# Mutating a nanobody against a DUF7673 domain

An aspartate on a loop marked one edge of the binding site on the target, a DUF7673 domain-containing protein from Hyphomicrobiales. It formed an acidic patch with a nearby glutamate, while a neighboring helix offered a valine, a tyrosine and an arginine. All structures and outcomes described here were computed from models of the interface, and none was measured.

Target sequence: MSAALFPSGVEAYGALARLLDVAITDTGQGRRCANFVLAWWNAGQNGGFDLSDLWNVDDRLTSDMTTVFAYVARTPGGTYPVDYRDEIERVIALHRPAAEAA

Starting nanobody: QVQLVESGGGLVQAGGSLRLSCVVSGSVSRVVAMGWYRQAPGKQRELVAAILPRDALEYVDSVKGRFTISKDNAKKTVYLQMNSLKPEDTADYFCNLQQMNGRFQSVWGQGTQVTVSS

Predicted complex (target, then binder):
């Protein structure tokens, strides 16, 4: 599956869900998927996304990141993944323990 | 656990109409998308129409103005009303449900064939 130039909301919701499924794992790829999602969610609290992380995840995850990125870039007025808040809070708890404790 | 059963397909003349139904059964969790996809022989499955959170609707450009997606939450059913059908609409039509229950789950129905003759 390749990233769409103009991904639909359905494609983006699915791509984000697959990224979150990996992000909730305590693995290197999990941390890199978390870095991507949390930079979108709140980079000020959770840090940004280092593009070199794209070299260290499976191609399917790179494709999903590209889909989400294109969707966010092309959504007028911007958007945040509020429908996945519960999942994102679990990701923060796993990969940002100091931020959660604060 | 969650099952989707499509119905309503068949053979119809160009310009005609069909209404597809997708009945959802089993333990449904937090639904983040429901939609209809189609696949013609030798082609990739493509999105036709979807209902997203807060009832946002999406349609592929080729069906806008002709197809309408809707839902009936009491009947756990999603519909696709297809009007002004064209031979290019011929495909297997699949219902899809995306939900979160601790983890992401994408569930597909078996499909229902729509054949539009010229």
């Amino acid at each position: 599956m390749s990233a769409a130039l103009f991904p639909s909301g359905v494609e983006a919701y699915g791509a984000l869900a697959r990224l979150l499924d990996v992000a909730i794992t305590d693995t290197g790829q999990g941390r890199r998927c978390a870095n991507f999602v949390l930079a979108w969610w709140n980079a000020g609290q959770n840090g940004g996304f280092d593009l070199s992380d794209l070299w260290n995840v499976d191609d399917r995850l790179t494709s999903d990141m590209t889909t989400v990125f294109a969707y966010v870039a092309r959504t007028p007025g911007g958007t945040y993944p509020v429908d996945y808040r519960d999942e994102i809070e679990r990701v923060i708890a796993l990969h940002r323990p100091a931020a959660e404790a604060a | 656990q969650v099952q989707l059963v499509e119905s309503g397909g068949g053979l119809v003349q160009a310009g005609g109409s069909l209404r597809l139904s997708c009945v959802v059964s089993g333990s449904v969790s937090r639904v983040v998308a429901m939609g209809w996809y189609r696949q013609a022989p030798g082609k990739q499955r493509e999105l036709v129409a979807a209902i997203l959170p807060r009832d946002a609707l999406e349609y592929v450009d080729s069906v806008k103005g002709r197809f309408t997606i809707s839902k009936d939450n009491a009947k756990k059913t999603v519909y696709l009303q297809m009007n002004s059908l064209k031979p290019e609409d011929t495909a297997d039509y699949f219902c899809n449900l995306q939900q979160m229950n601790g983890r992401f789950q994408s569930v597909w129905g078996q499909g229902t064939q729509v054949t539009v003759s010229s």

Residues are numbered sequentially along each chain, not by an antibody scheme. In the starting model, the nanobody's Arg54 paired with the loop aspartate, Asp83, and its Arg30 with target Glu87. Its Leu47, Ala50 and Leu52 gathered around target Val10, while CDR3, the third of its binding loops, lay farther along the helix. Each mutant was compared with its parent, the best design up to that point.

## 1. R103N

Arg103, in the nanobody's CDR3, only grazed target Asp21 before it was changed to asparagine. The mutant ranked higher and became the parent. Asn103 brushed target Asp21 and Ile24, contacts too faint to explain the gain. An arginine near an aspartate can look attractive, but this pair had formed no steady salt bridge to lose.

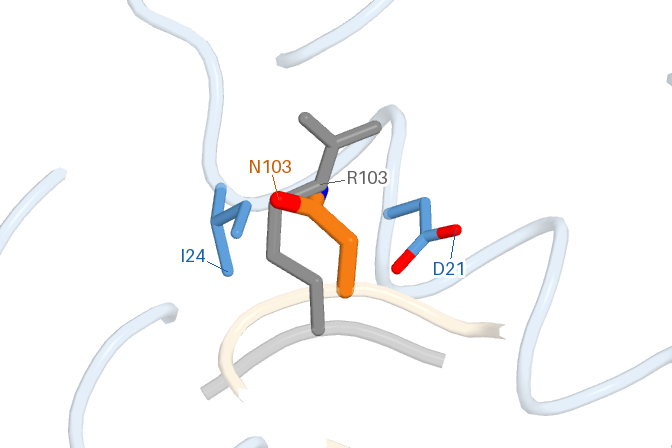
R103N beside target Asp21 and Ile24, with the old side chain in gray, the new one in orange and target residues in blue. These views use one predicted model apiece and draw its polar contacts as dashes; the discussion ignores those that don't recur across predictions.

## 2. R54V

Valine replaced Arg54, the CDR2 residue that formed a salt bridge with target Asp83. This design ranked lower and was set aside. Val54 hardly reached the aspartate, and packing shifted elsewhere in the interface. A short hydrocarbon side chain offers a carboxylate neither charge nor hydrogen bonds, so the missing bridge was the likely cost.

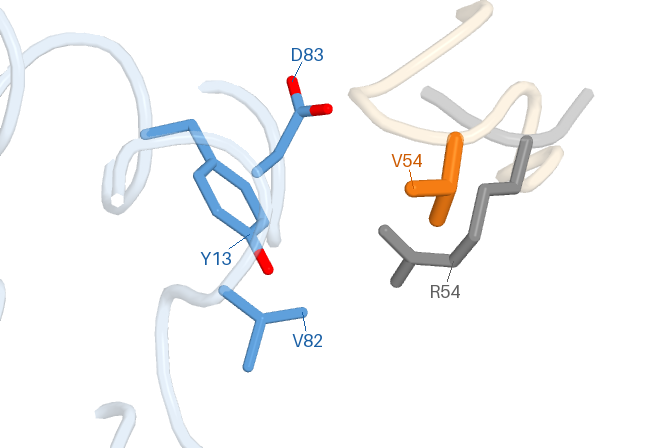
R54V with target Tyr13, Val82 and Asp83.

## 3. E58Q and N103G

Glu58 in CDR2 lay against target Ser8 and Gly9 and hydrogen-bonded to the backbone of Gly9 and Val10. It became glutamine, while the nanobody's Asn103, loosely touching target Asp21 and Ile24, became glycine. The pair ranked lower, and the parent stayed.

Gln58 kept the backbone bonds but no longer packed against Gly9, and Gly103 only skimmed Asp21. Backbone amides at the start of a helix often favor a negatively charged partner, which may have suited glutamate, though the flexible glycine could also have contributed.

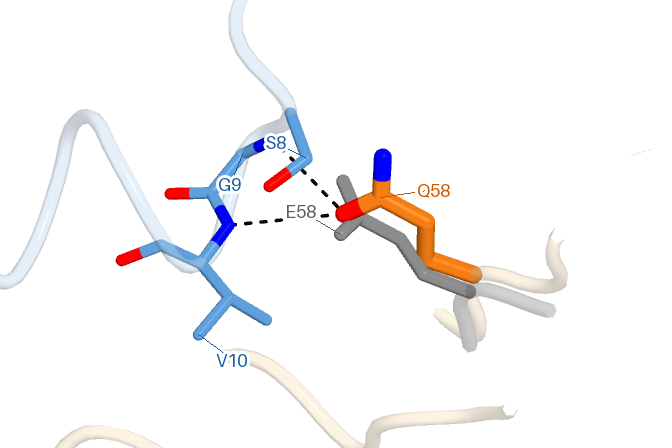
E58Q with target Ser8, Gly9 and Val10.

## 4. R54K

The nanobody's Arg54, the salt-bridge partner of target Asp83, was exchanged for lysine. The result ranked far lower and was dropped. Lys54 still bridged to Asp83 and also rested against it, although binder Met100 lost contact with target Tyr84. Positive charge alone was apparently insufficient. Arginine's flat guanidinium group may have met the carboxylate with better geometry, but the contacts did not account for so large a fall.

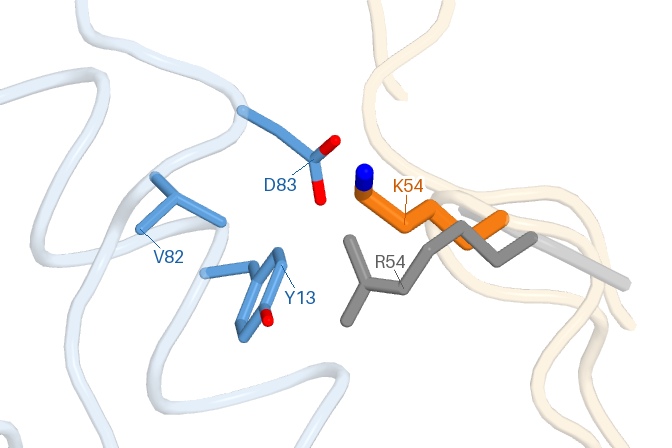
R54K near target Tyr13, Val82 and Asp83.

## 5. A56R

Ala56 in CDR2, which had no lasting contact with the target, was mutated to arginine. This mutant ranked higher and was carried forward. Arg56 joined Arg54 in bridging to target Asp83, and amid some rearranged packing, binder Val32 met target Tyr13 and binder Ala33 met target Val10. The long, positive side chain probably helped by reaching the acidic patch from a previously idle position.

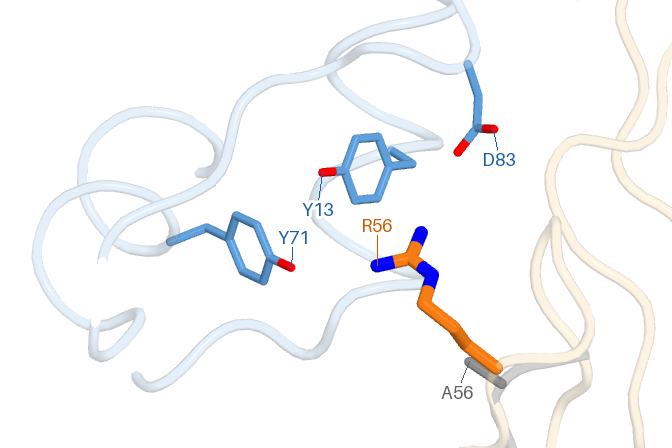
A56R with target Tyr13, Tyr71 and Asp83.

## 6. V28I and E58Q

Val28 in CDR1, with no steady target contact, became isoleucine, and binder Glu58, which engaged target Ser8 through Val10, again became glutamine. Together they ranked far lower, and neither was kept.

Ile28 stayed out of the interface. Gln58 retained the backbone bonds and added a hydrogen bond to Ser8, but once more lost the packing against Gly9. Both mutants carrying E58Q had now fallen, suggesting a preference for glutamate, although that mutation was never tested alone.

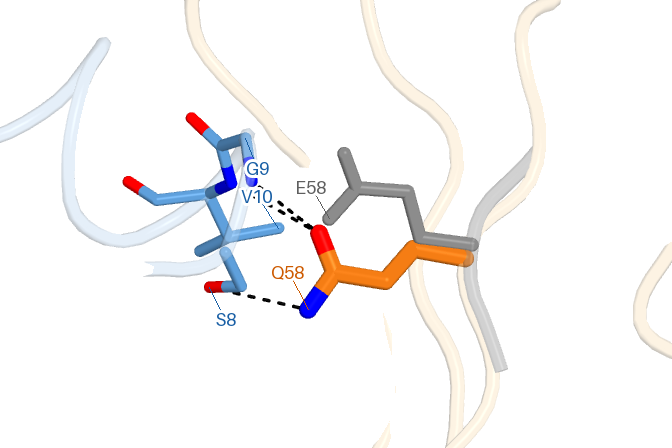
E58Q beside target Ser8, Gly9 and Val10.

## 7. Q98K and F104Y

In CDR3, lysine replaced Gln98, which lightly touched target Val10 and Gly14, and tyrosine replaced Phe104, which lay on target Ala17 and Arg18. The double mutant ranked higher and took over as parent.

Lys98 packed against Val10, as lysine's long hydrocarbon stem allows. Tyr104 preserved the ring's contacts and made a hydrogen bond through its own backbone to target Asp21. Either change could have improved the seating of the loop, and their effects were not separated.

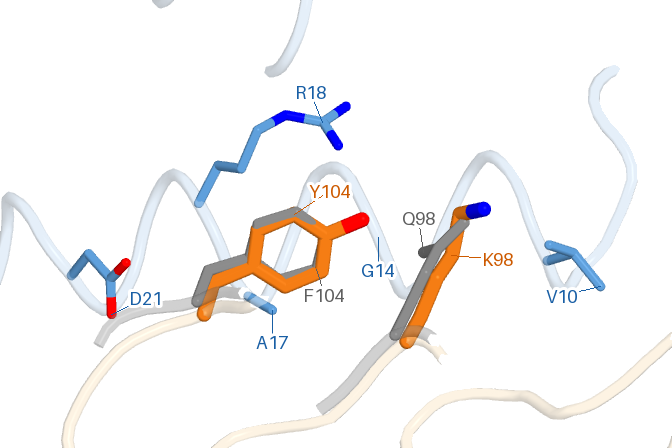
F104Y and Q98K with target Val10, Gly14, Ala17, Arg18 and Asp21.

## 8. K98R

The nanobody's Lys98, resting on target Val10, was changed to arginine. The ranking was essentially unchanged, so lysine remained. Arg98 hydrogen-bonded to the Val10 backbone, and binder Arg56 regained a bridge to target Asp83 that was absent in the parent. Meanwhile binder Arg30 lost a bridge to target Asp86. These and other gains and losses may simply have cancelled.

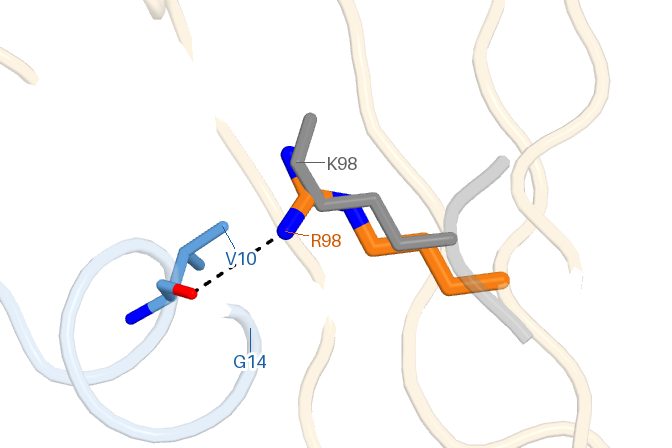
K98R with target Val10 and Gly14.

## 9. V32W and L52M

Val32 in CDR1 sat against target Tyr13 and Tyr84, and Leu52 in CDR2 against target Gly9 and Val10. With tryptophan and methionine in their places, the design ranked far lower and was discarded.

Both side chains touched more of the target, Trp32 adding Gly14 and Ala17 and Met52 adding Tyr13. However, binder Arg30 lost its packing with target Glu87, and binder Ala33 left target Val10. The bulky indole may have displaced its neighbors, though methionine could have shared the blame. Broader contact did not guarantee a better fit.

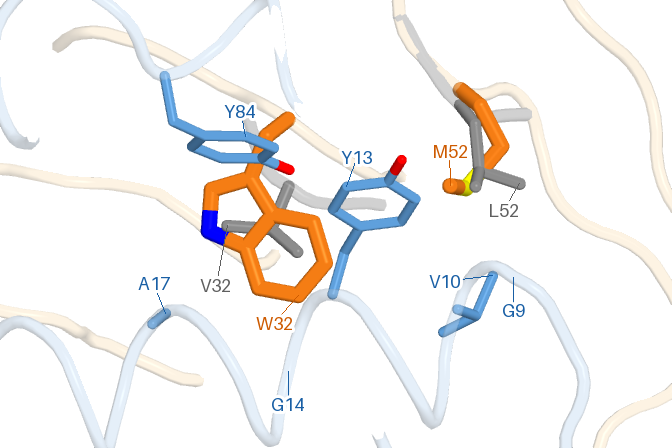
V32W and L52M with target Gly9, Val10, Tyr13, Gly14, Ala17 and Tyr84.

## 10. R56A and N103R

In the parent, binder Arg56 now hydrogen-bonded to target Tyr71, and binder Asn103 grazed target Asp21. Both were returned to their starting identities. The mutant ranked lower, leaving the parent in place. Ala56 made no steady contact, and Arg103 again only brushed Asp21. Since each forward mutation had helped on its own, both reversals plausibly contributed.

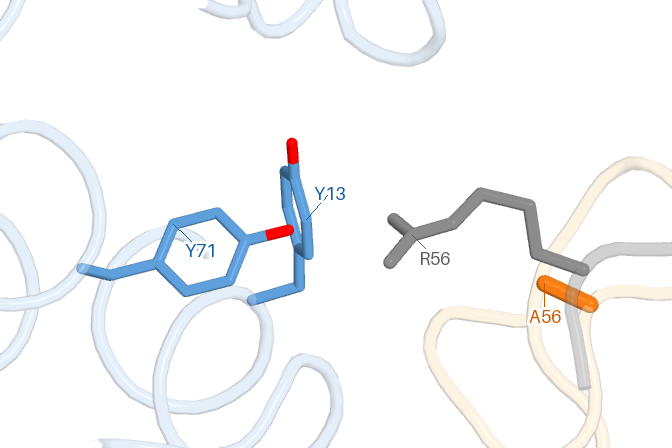
R56A with target Tyr13 and Tyr71.

## 11. P53I and R54Q

Neighboring CDR2 residues shared target Asp83, Pro53 through packing and Arg54 through its salt bridge. Changing them to isoleucine and glutamine gave a mutant that ranked far lower and went no further. Ile53 still touched Asp83, while Gln54 lay against it and offered a neutral hydrogen bond. Losing arginine was a likely cause, as in the earlier mutants at 54, and removing proline may also have loosened the loop.

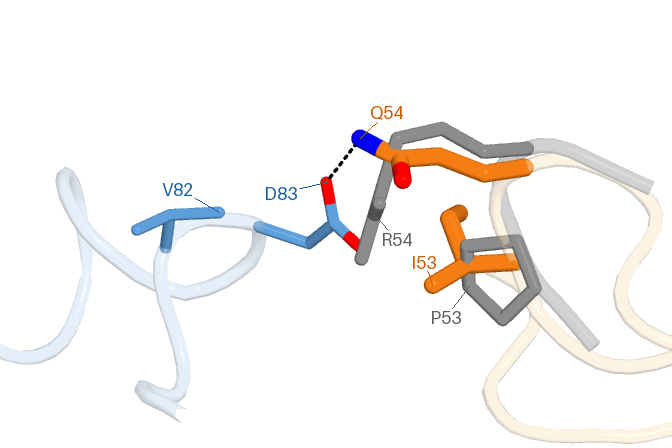
R54Q and P53I with target Val82 and Asp83.

## 12. R56P and N103S

Proline replaced binder Arg56, the hydrogen-bond partner of target Tyr71, and serine replaced binder Asn103, at the fringe of target Asp21. This combination ranked far lower and was not adopted.

Ser103 stayed marginal and Pro56 had no steady partner. Binder Leu47 also lost target Val10, and binder Pro53 lost target Asp83. Proline restricts the backbone, so it may have distorted CDR2 in addition to removing arginine's reach, although serine's share was unknown.

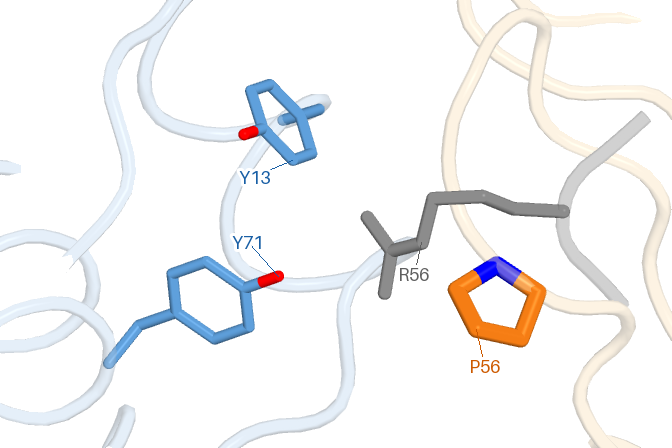
R56P near target Tyr13 and Tyr71.

## 13. R30K and A33G

Arg30 in CDR1 bridged to target Asp86 and Glu87, packed against Tyr84 and Glu87, and hydrogen-bonded to the Asp83 backbone. It became lysine, while binder Ala33, which touched target Val10, became glycine. Ranking higher, this mutant became the parent.

Lys30 kept all of those contacts except the Asp86 bridge. Gly33 scarcely reached Val10, which also lost binder Lys98 but gained binder Ala50. Removing a methyl group may have let Val10 settle differently, but the contacts gave no clear explanation, and neither mutation could be credited alone.

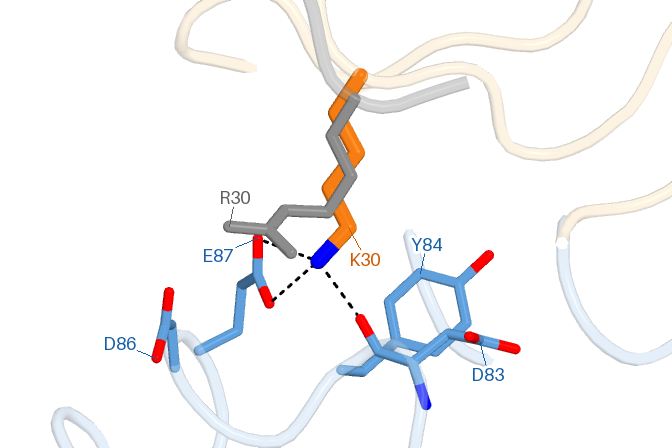
R30K with target Asp83, Tyr84, Asp86 and Glu87.

## 14. A50L

Ala50 in CDR2, now lying against target Val10, was mutated to leucine. The mutant ranked far lower, so alanine stayed. The complex could not be modelled with confidence, leaving the new contacts unknown. One plausible reading was that the space around Val10 had room for a methyl group but not for a larger, branched side chain.

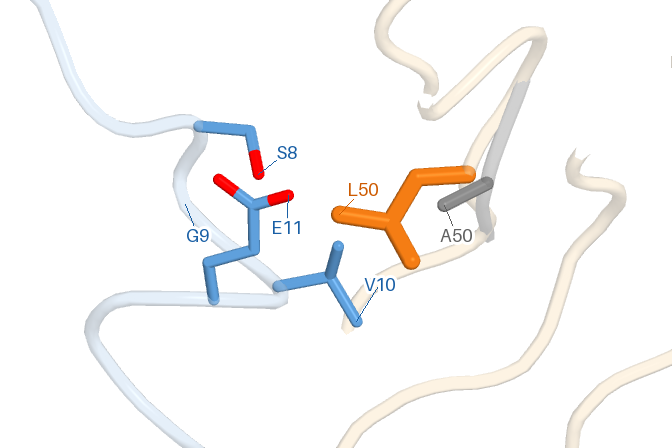
A50L, with the mutant laid onto the parent's pose, beside target Ser8, Gly9, Val10 and Glu11.

## 15. Y104Q

Tyr104 in CDR3 covered target Gly14, Ala17 and Arg18, hydrogen-bonding to Arg18 and, through its own backbone, to Asp21. Glutamine in its place ranked lower and was not retained. Gln104 held no steady target contact, though binder Gln105 picked up packing and a hydrogen bond with Arg18. Phenylalanine and tyrosine had both lain on this helix, suggesting that a broad aromatic ring held the position there.

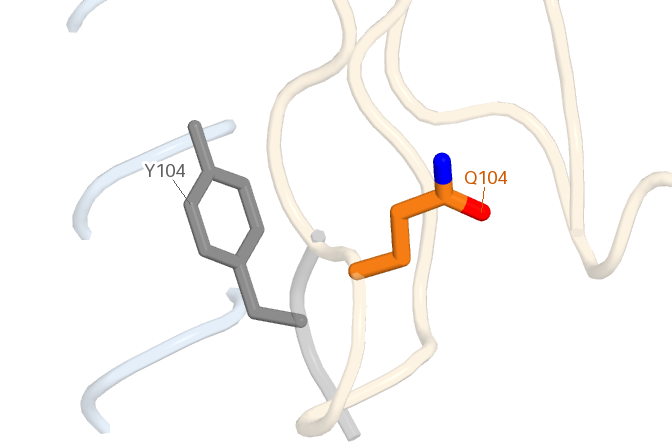
Y104Q, with the parent laid onto the mutant's pose and no target residue close enough to be drawn.

## 16. R54H

Histidine was substituted for binder Arg54, still paired with target Asp83. The design ranked far lower than the parent, which was kept. His54 made a hydrogen bond to Asp83 in place of the salt bridge, and binder Lys30 stopped packing against target Glu87. Shorter and mostly neutral, histidine probably lacked the combination of reach, charge and shape that valine, lysine and glutamine had also failed to supply.

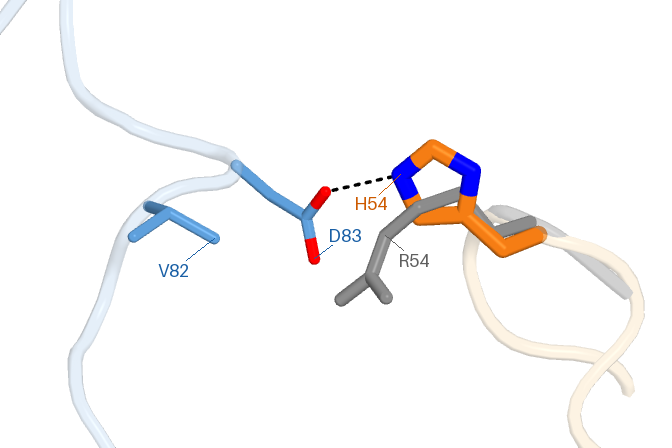
R54H with target Val82 and Asp83.

## 17. M100I

Met100 in CDR3, nestled against target Ala17, Tyr84 and Glu87, became isoleucine. The mutant ranked about level with the parent, and methionine was retained. Ile100 touched the same residues, so this spot seemed to accept either a flexible or a branched hydrophobic side chain of similar size.

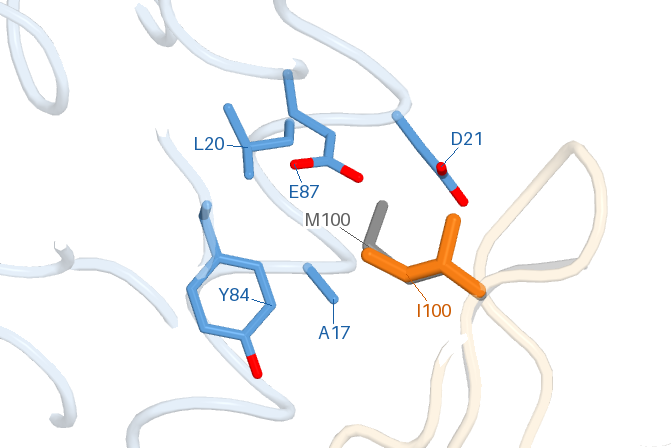
M100I with target Ala17, Leu20, Asp21, Tyr84 and Glu87.

## The final design and what the predictions favored

The best design overall was mutant 13, which carried R30K, A33G, A56R, Q98K, R103N and F104Y. It ranked far higher than the starting nanobody, and its interface was predicted with confidence.

Final nanobody: QVQLVESGGGLVQAGGSLRLSCVVSGSVSKVVGMGWYRQAPGKQRELVAAILPRDRLEYVDSVKGRFTISKDNAKKTVYLQMNSLKPEDTADYFCNLKQMNGNYQSVWGQGTQVTVSS

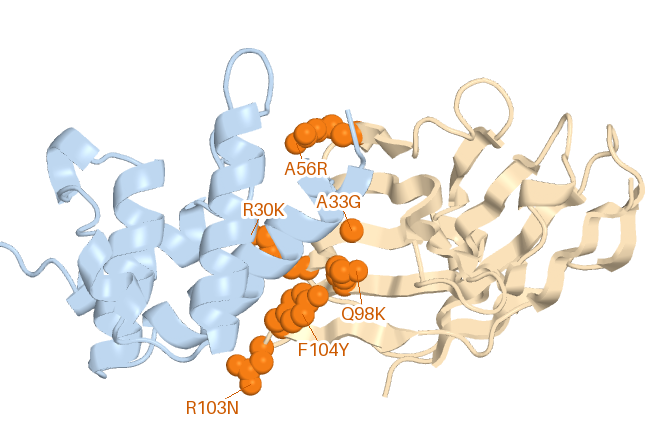
The final complex, with the target in pale blue, the nanobody in pale orange and side chains that differ from the start as orange spheres.

At the target's acidic patch, the predictions favored long, positive side chains. The clearest preference was for binder Arg54 opposite target Asp83, where even lysine fell short. Arginine also outranked alanine at binder position 56, and lysine served at 30, opposite target Glu87.

Along the target helix, the favored binder surrounded Val10 with its hydrophobic Leu47, Leu52 and small Ala50, and offered Glu58 to the backbone nearby. Its CDR3 placed an aromatic ring at 104 over target Ala17 and Arg18, with methionine or isoleucine at 100 and asparagine rather than arginine at 103.

The predictions argued against replacing binder Arg54, putting leucine at 50 or giving up the ring at 104. With less certainty, because each came paired with another mutation, they also disfavored tryptophan at 32, proline at 56 and neutral glutamine at 58.